The target, a RelE family toxin from an Algoriphagus toxin-antitoxin system: MKVRFLNSFLQDLDLISDQKEKEAILKVIDTCEKAKFLSQLASLKKLPGFKNVFRIKDKNYRIGLYIEINELVFARISHKAELYKMFP

The starting binder, a nanobody of 126 residues: QVQLVESGGGLVQAGGSLRLSCAASLLTFPVMPVAWFRRAPGKEREFVAAIDSRKGSTYYADSVKGRFTISRDHAKNTVSLQMNSLRPEDTAVYYCAASGLSIVSYYGSPEEYLYWGQGTRVTVSA

The site combines a strand of the target, V3 to F5, with two helical stretches, one carrying N7, L10, Q11 and D14 and the other running through K22, L26, I29, D30 and E33. The binder's CDR3 pairs with the strand through backbone hydrogen bonds from G100 and S102. CDR1 sets hydrophobic side chains against target F5, L10 and I29, while R54 in CDR2 forms salt bridges with target D30 and E33. Residues are numbered sequentially along each chain, without an antibody numbering scheme.

Every structure and every verdict on binding here comes from prediction, and none from measurement. Each mutant is built on and compared with the reference, meaning the best design up to that point.

## Mutant 1: G100K

G100 in CDR3 has no side chain and makes a backbone hydrogen bond with target F5. Grafting G100K onto the reference greatly loosens its predicted grip on the target. The mutant has no reliable binding pose. A plausible reading is that a lysine is hard to fit where the two backbones approach so closely.

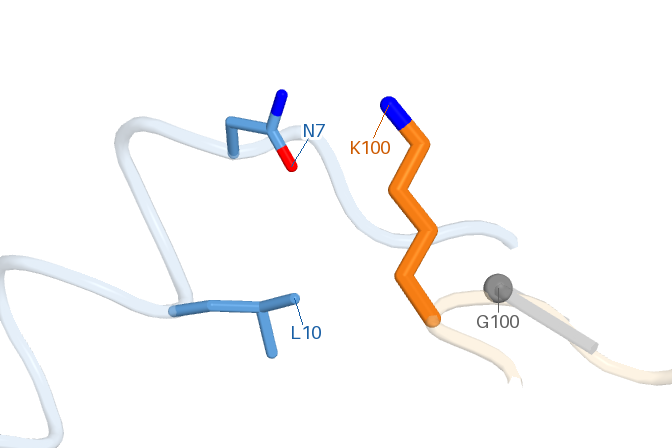
G100K near target N7 and L10, with the old residue in gray, the new side chain in orange and target residues in blue. Here and below, any dashes link polar atoms that lie close in one sampled model; some don't hold up in repeat predictions, and the text doesn't count them.

## Mutant 2: V31M

V31 in CDR1 rests against target F5 and I29. For V31M, the model expects binding to fall sharply, and it cannot place the binder with confidence. Methionine is hydrophobic too, so the likely difficulty is its longer reach in a space suited to compact valine.

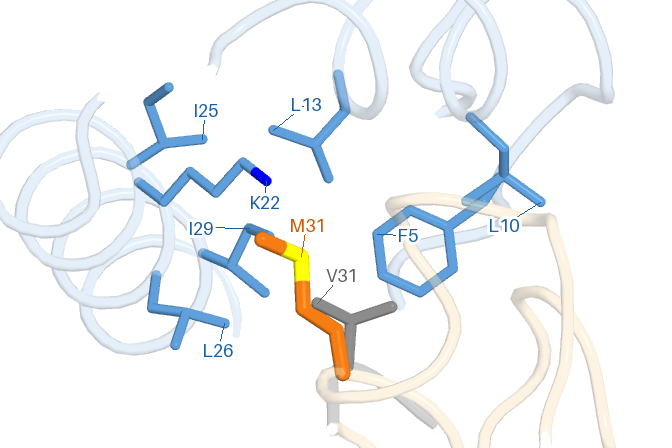
V31M laid onto the reference pose, among target residues including F5, L10, L13 and I29.

## Mutant 3: F29M+S102L

F29 in CDR1 has no steady partner. S102 in CDR3 hydrogen-bonds to the target's V3 backbone and to E33, and lies against V3 and F5. With F29M+S102L, the binder is predicted to bind less readily. The pose is uncertain. Losing the serine hydroxyl could explain the setback, but the two replacements cannot be separated.

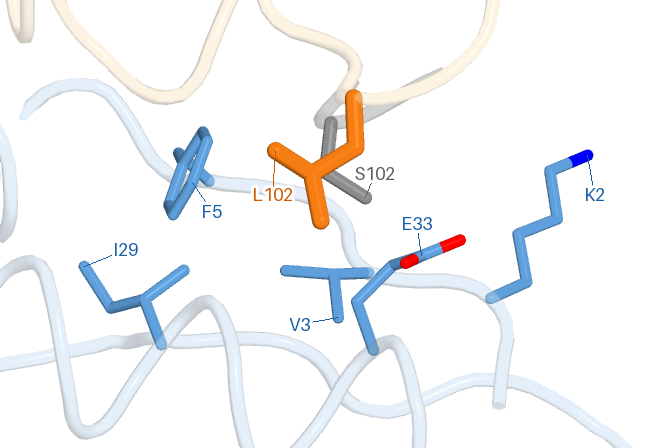
S102L with target K2, V3, F5, I29 and E33.

## Mutant 4: S105W

S105 in CDR3 only grazes target K2. The computed read on S105W is probably a large loss in affinity. No dependable pose emerges. Tryptophan may crowd the interface or bend the loop, since a light contact does not guarantee spare room.

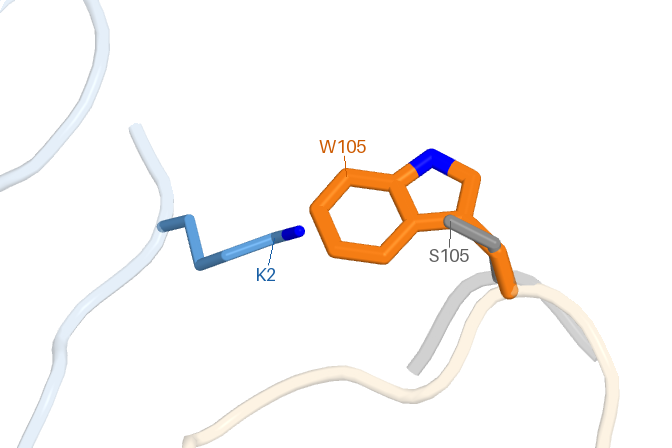
S105W overlaid on the reference pose beside target K2.

## Mutant 5: L27F+G100V

L27 in CDR1 brushes target L10, and G100 pairs with the backbone of target F5. Adding L27F+G100V to the reference weakens its modelled grip considerably and leaves the pose unresolved. Suspicion falls on the loss of glycine, given G100K, although the larger ring at position 27 may contribute.

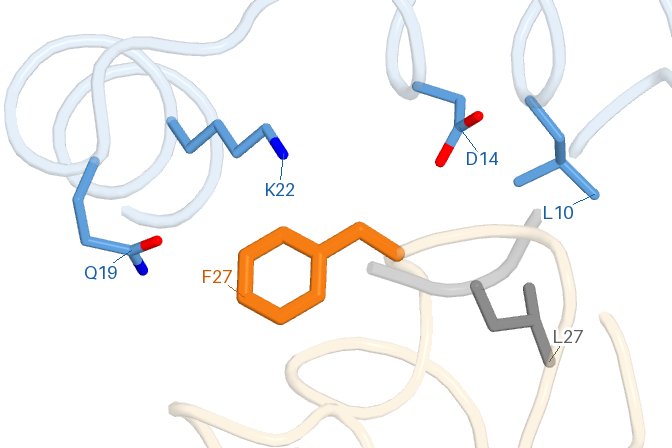
L27F laid onto the reference pose, with target L10, D14, Q19 and K22.

## Mutant 6: L26G+F29E

Binder L26 lies along target L10, Q11 and D14, while F29 makes no lasting contact. For L26G+F29E, binding is expected to drop steeply. There is no trustworthy pose to inspect. Glycine gives up the leucine's packing surface, and glutamate puts a charge into a largely hydrophobic loop, so either could be responsible.

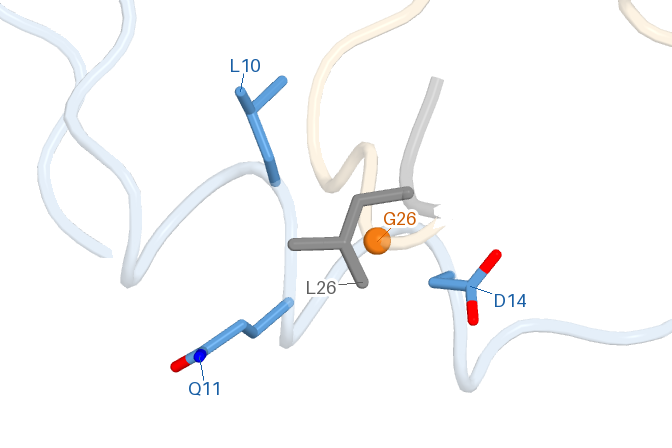
L26G overlaid on the reference pose, facing target L10, Q11 and D14.

## Mutant 7: F29R

Here F29, which lacks a stable target contact, is replaced alone. Carrying F29R, the binder is predicted to engage the target much less readily. Its placement is uncertain, and the contacts do not explain the loss. The aromatic ring may help to shape CDR1 in a way that arginine cannot.

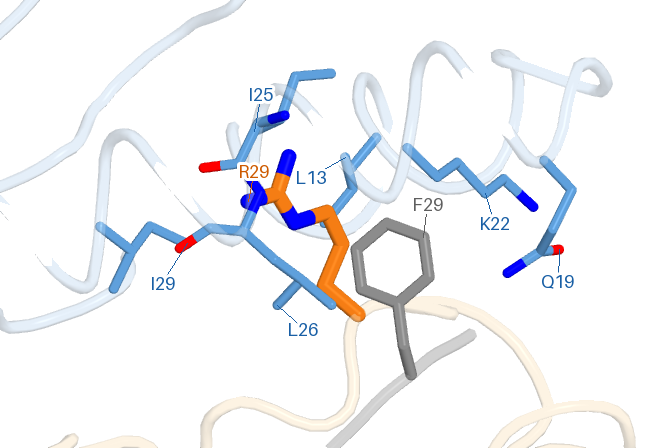
F29R laid onto the reference pose, near target residues including L13, K22, I25 and L26.

## Mutant 8: I103S

I103 in CDR3 leans on target K2. The prediction for I103S is probably a large gain in affinity, and this mutant becomes the reference.

S103 trades the K2 contact for a hydrogen bond to target E33, which already has binder S102 as a partner. A small hydroxyl group likely suits this charged patch better than a branched hydrocarbon. The change also reaches other loops: binder T28 gains a hydrogen bond to target D14, and R54 stops packing against target D30 and E33, though it keeps its salt bridge to D30.

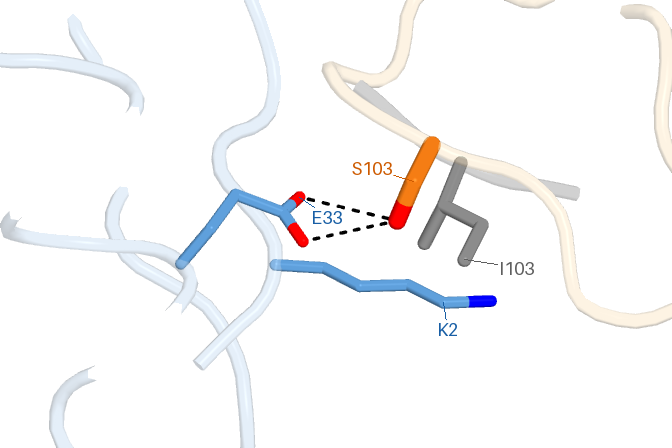
I103S with target K2 and E33.

## Mutant 9: F29D+L101S

In the reference, which now carries S103, F29 touches target K22 and L101 in CDR3 rests on target R4. Grafting on F29D+L101S loosens the predicted grip a great deal.

D29 finds no steady partner, and S101 contacts target K2. Binder R54 regains its packing with target E33, but the T28 bond to target D14 and the V31 contact with target I29 disappear. These losses suggest that aspartate unsettles CDR1, although this pair does not isolate its effect.

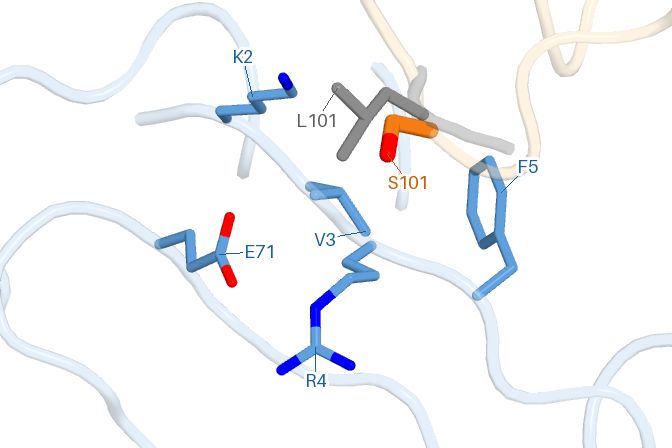
L101S with target K2, V3, R4, F5 and E71.

## Mutant 10: V31L

V31 still sits against target F5 and I29. For V31L, the model expects much weaker binding and offers no convincing pose. Leucine adds just one carbon and moves the branch point outward. Taken with V31M, this suggests a snug space where shape matters as much as hydrophobicity.

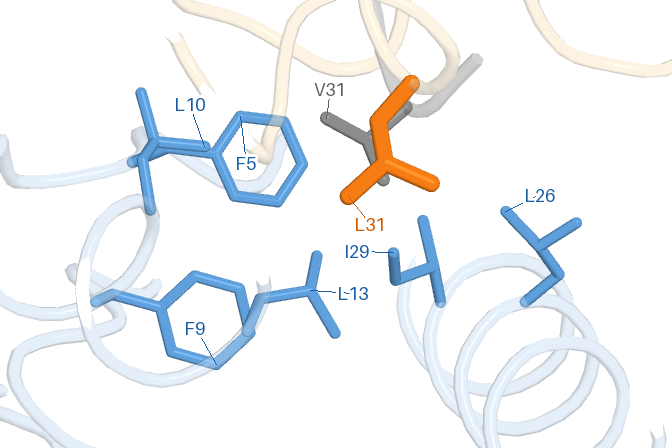
V31L overlaid on the reference pose, among target residues including F5, F9, L10 and I29.

## Mutant 11: L26V

Binder L26 now covers target L10 and Q11. With L26V, the binder is expected to bind less readily. Valine keeps the L10 contact but loses Q11, so this position seems to need leucine's length to span both residues on the helix.

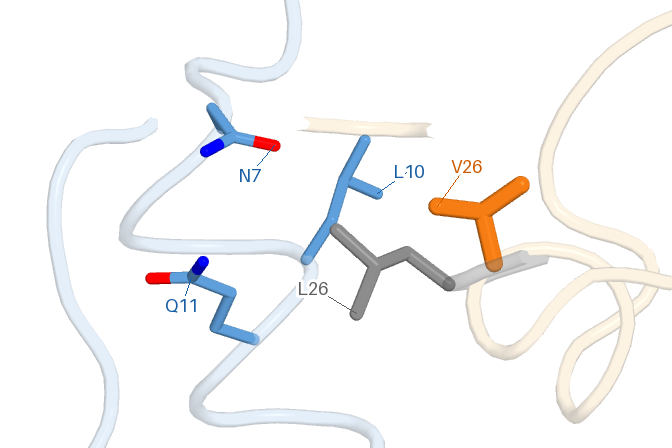
L26V with target N7, L10 and Q11.

## Mutant 12: K55R

K55 in CDR2 makes only marginal contact with target E33. The computed verdict on K55R is probably a loss in affinity. R55 does form a salt bridge with E33, so the contacts leave the result unexplained. An extra charge pair is not enough to show that a design has improved.

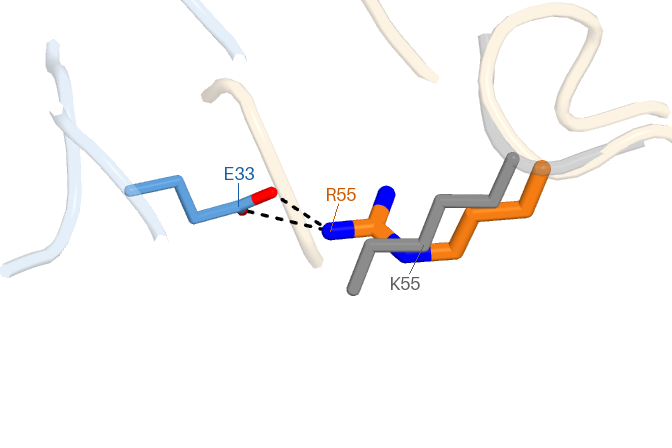
K55R beside target E33.

## Mutant 13: V104T

V104 in CDR3 just reaches target K2. Introducing V104T greatly weakens the reference's modelled grip, and no clear pose remains. Threonine has nearly the shape of valine, with a hydroxyl in place of a methyl group. The position may therefore need a nonpolar side chain, perhaps to support the loop itself.

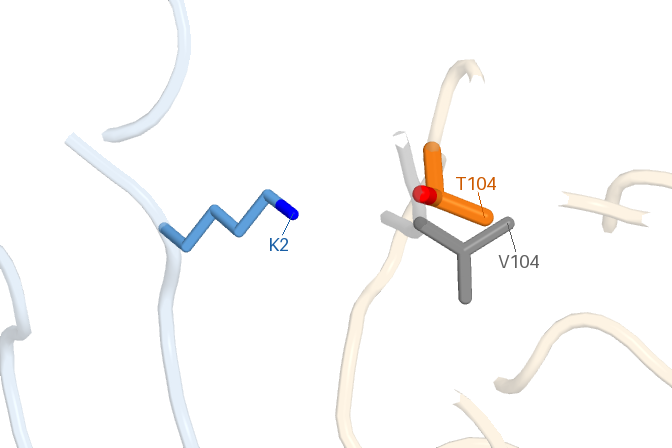
V104T laid onto the reference pose beside target K2.

## Mutant 14: V104L+S105R

V104 skims target K2, and in this reference S105 hydrogen-bonds to that lysine. For V104L+S105R, binding is expected to fall a long way. The model settles on no firm arrangement. Arginine would bring positive charge close to K2, and leucine could disturb the loop, but their shares are unknown.

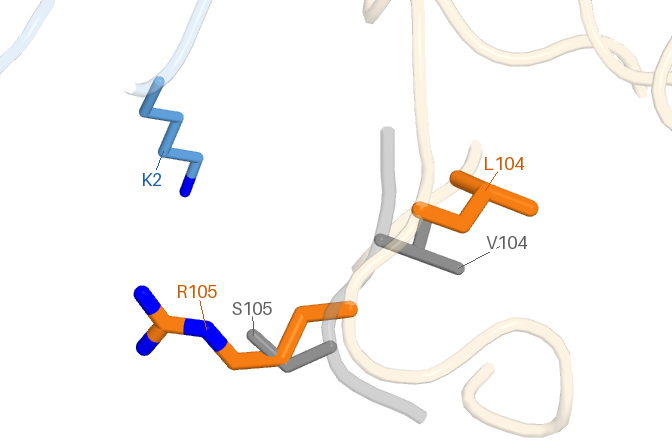
V104L+S105R with target K2.

## Mutant 15: F29W+R54E

F29 lies against target K22, while R54 touches target I29 and forms a salt bridge with D30. Given F29W+R54E, the binder is predicted to bind far less readily.

W29 hydrogen-bonds to the backbone of target L13 and nestles among target L13, K22, I25 and L26. E54, however, loses the salt bridge and places a negative charge near target D30. The charge reversal plausibly outweighs the added packing, though tryptophan alone is untested.

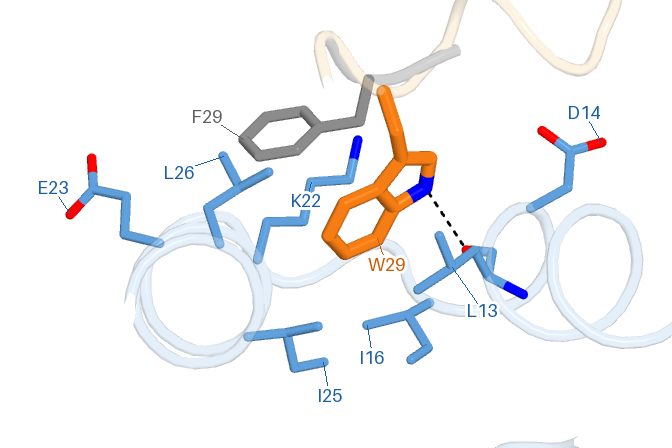
F29W among target residues including L13, K22, I25 and L26.

## Mutant 16: V104I

This replacement adds one carbon to V104, whose contact with target K2 is faint. The model's read on V104I is probably a loss in affinity, though a smaller one than for V104T.

I104 touches K2 just as lightly, and the differences appear elsewhere. Binder L27 gains contacts with target L13 and K22, and R54 shifts its packing from target I29 to E33. T28 loses its bond to target D14, and F29 leaves target K22. Even a conservative change in CDR3 appears able to reseat the other loops.

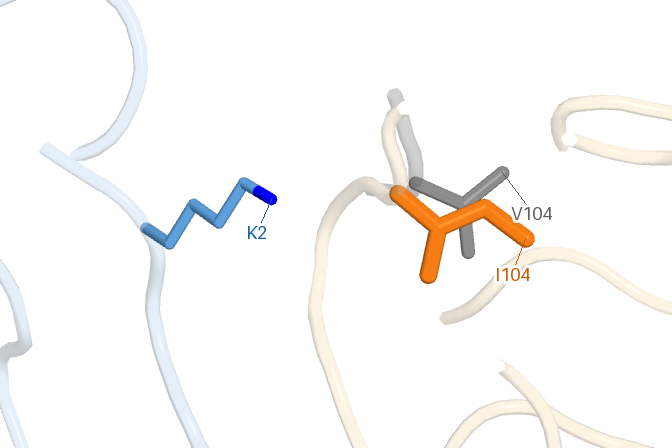
V104I beside target K2.

## Mutant 17: M32L

M32 in CDR1 fits against target F5 and L10. Grafting M32L onto the reference severely loosens its predicted grip, and the pose becomes unreliable. Methionine's flexible, unbranched chain may follow this surface in a way that forked leucine cannot.

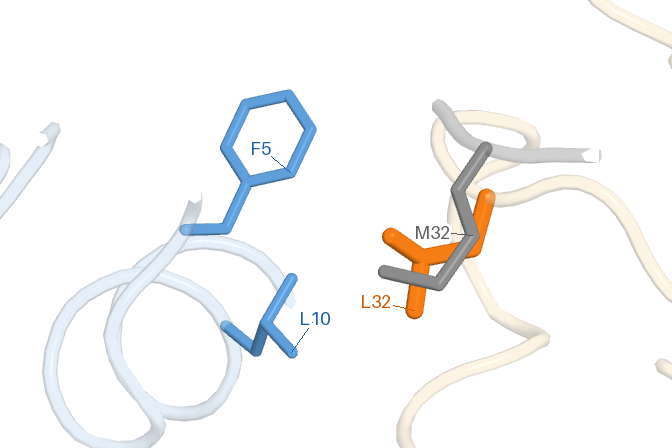
M32L with target F5 and L10.

## Mutant 18: E112W

E112 in CDR3 has only a glancing contact with target K2. For E112W, the model expects a steep decline in binding and gives no secure pose. So light a contact hardly explains the result. The acid may offer longer-range attraction to the lysine, or tryptophan may distort CDR3.

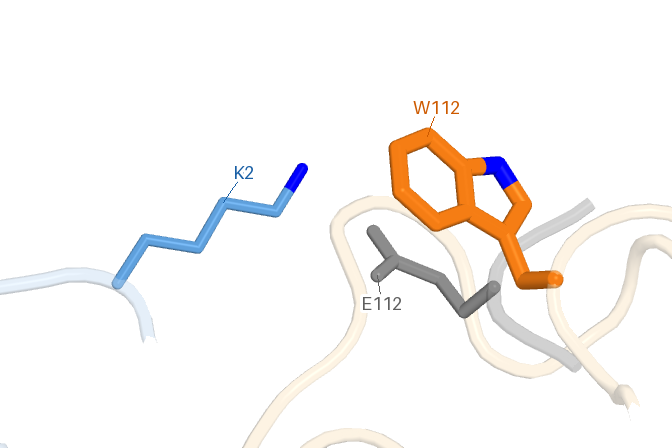
E112W beside target K2.

## Mutant 19: P30F+L101S

P30 in CDR1 scarcely meets target L26, and L101 rests on target R4. With P30F+L101S, the binder is predicted to bind more readily, and this mutant becomes the reference.

F30 settles against target L13, K22 and L26, while S101 again contacts target K2. Binder L27 gains packing with target D14, as T28 loses its bond to D14 and F29 leaves target K22. The new ring suits the two leucines and the hydrocarbon stem of the lysine. Because L101S also appears in the poorly ranked F29D+L101S, P30F is a tempting explanation, but neither replacement is tested alone and the gain belongs to the pair.

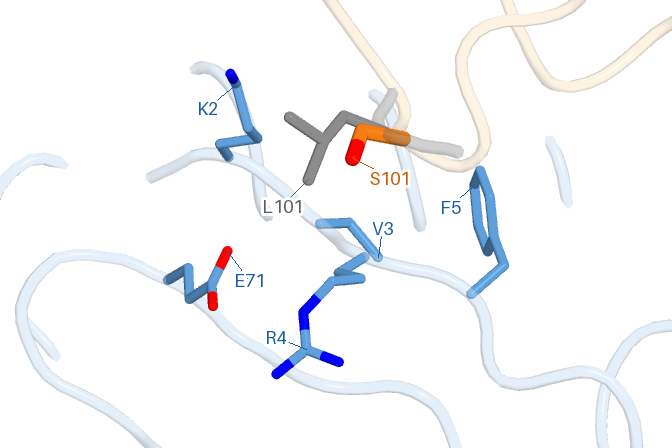
L101S, as part of P30F+L101S, with target K2, V3, R4, F5 and E71.

## The resulting design

The best design carries P30F+L101S+I103S and is predicted to bind far better than the start, with a confidently modelled interface.

Its sequence: QVQLVESGGGLVQAGGSLRLSCAASLLTFFVMPVAWFRRAPGKEREFVAAIDSRKGSTYYADSVKGRFTISRDHAKNTVSLQMNSLRPEDTAVYYCAASGSSSVSYYGSPEEYLYWGQGTRVTVSA

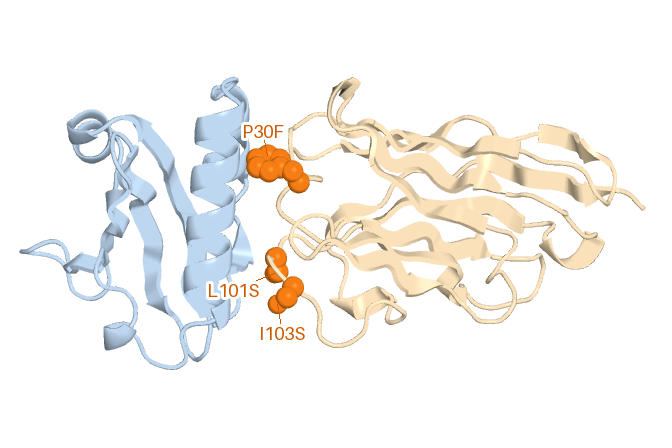
The whole final complex, with the target pale blue, the binder pale orange and the side chains of P30F+L101S+I103S as orange spheres.

## What this target wants from a binder

The predictions favor a CDR3 that meets the target's strand with small residues. G100 and S102 pair with the backbones of target F5 and V3, and the serines at 102 and 103 both hydrogen-bond to target E33. Further along, binder Y115 hydrogen-bonds to target N7.

In CDR1 they favor closely fitted hydrophobic side chains: leucine at 26 across target L10 and Q11, valine at 31 against F5 and I29, and methionine at 32 against F5 and L10. Phenylalanine at 30, favored together with serine at 101, extends this surface to target L13, K22 and L26. In CDR2, arginine at 54 complements the target's acidic D30 and E33.

The predictions argue against a side chain at binder position 100, a charge at 29, an acid at 54, and bulky residues at 102, 105 or 112, though the evidence at 54 and 102 comes only from paired replacements. Conservative changes at 26, 31, 32, 55 and 104 also lower predicted binding, so neither chemical similarity nor a light contact with the target makes a replacement safe.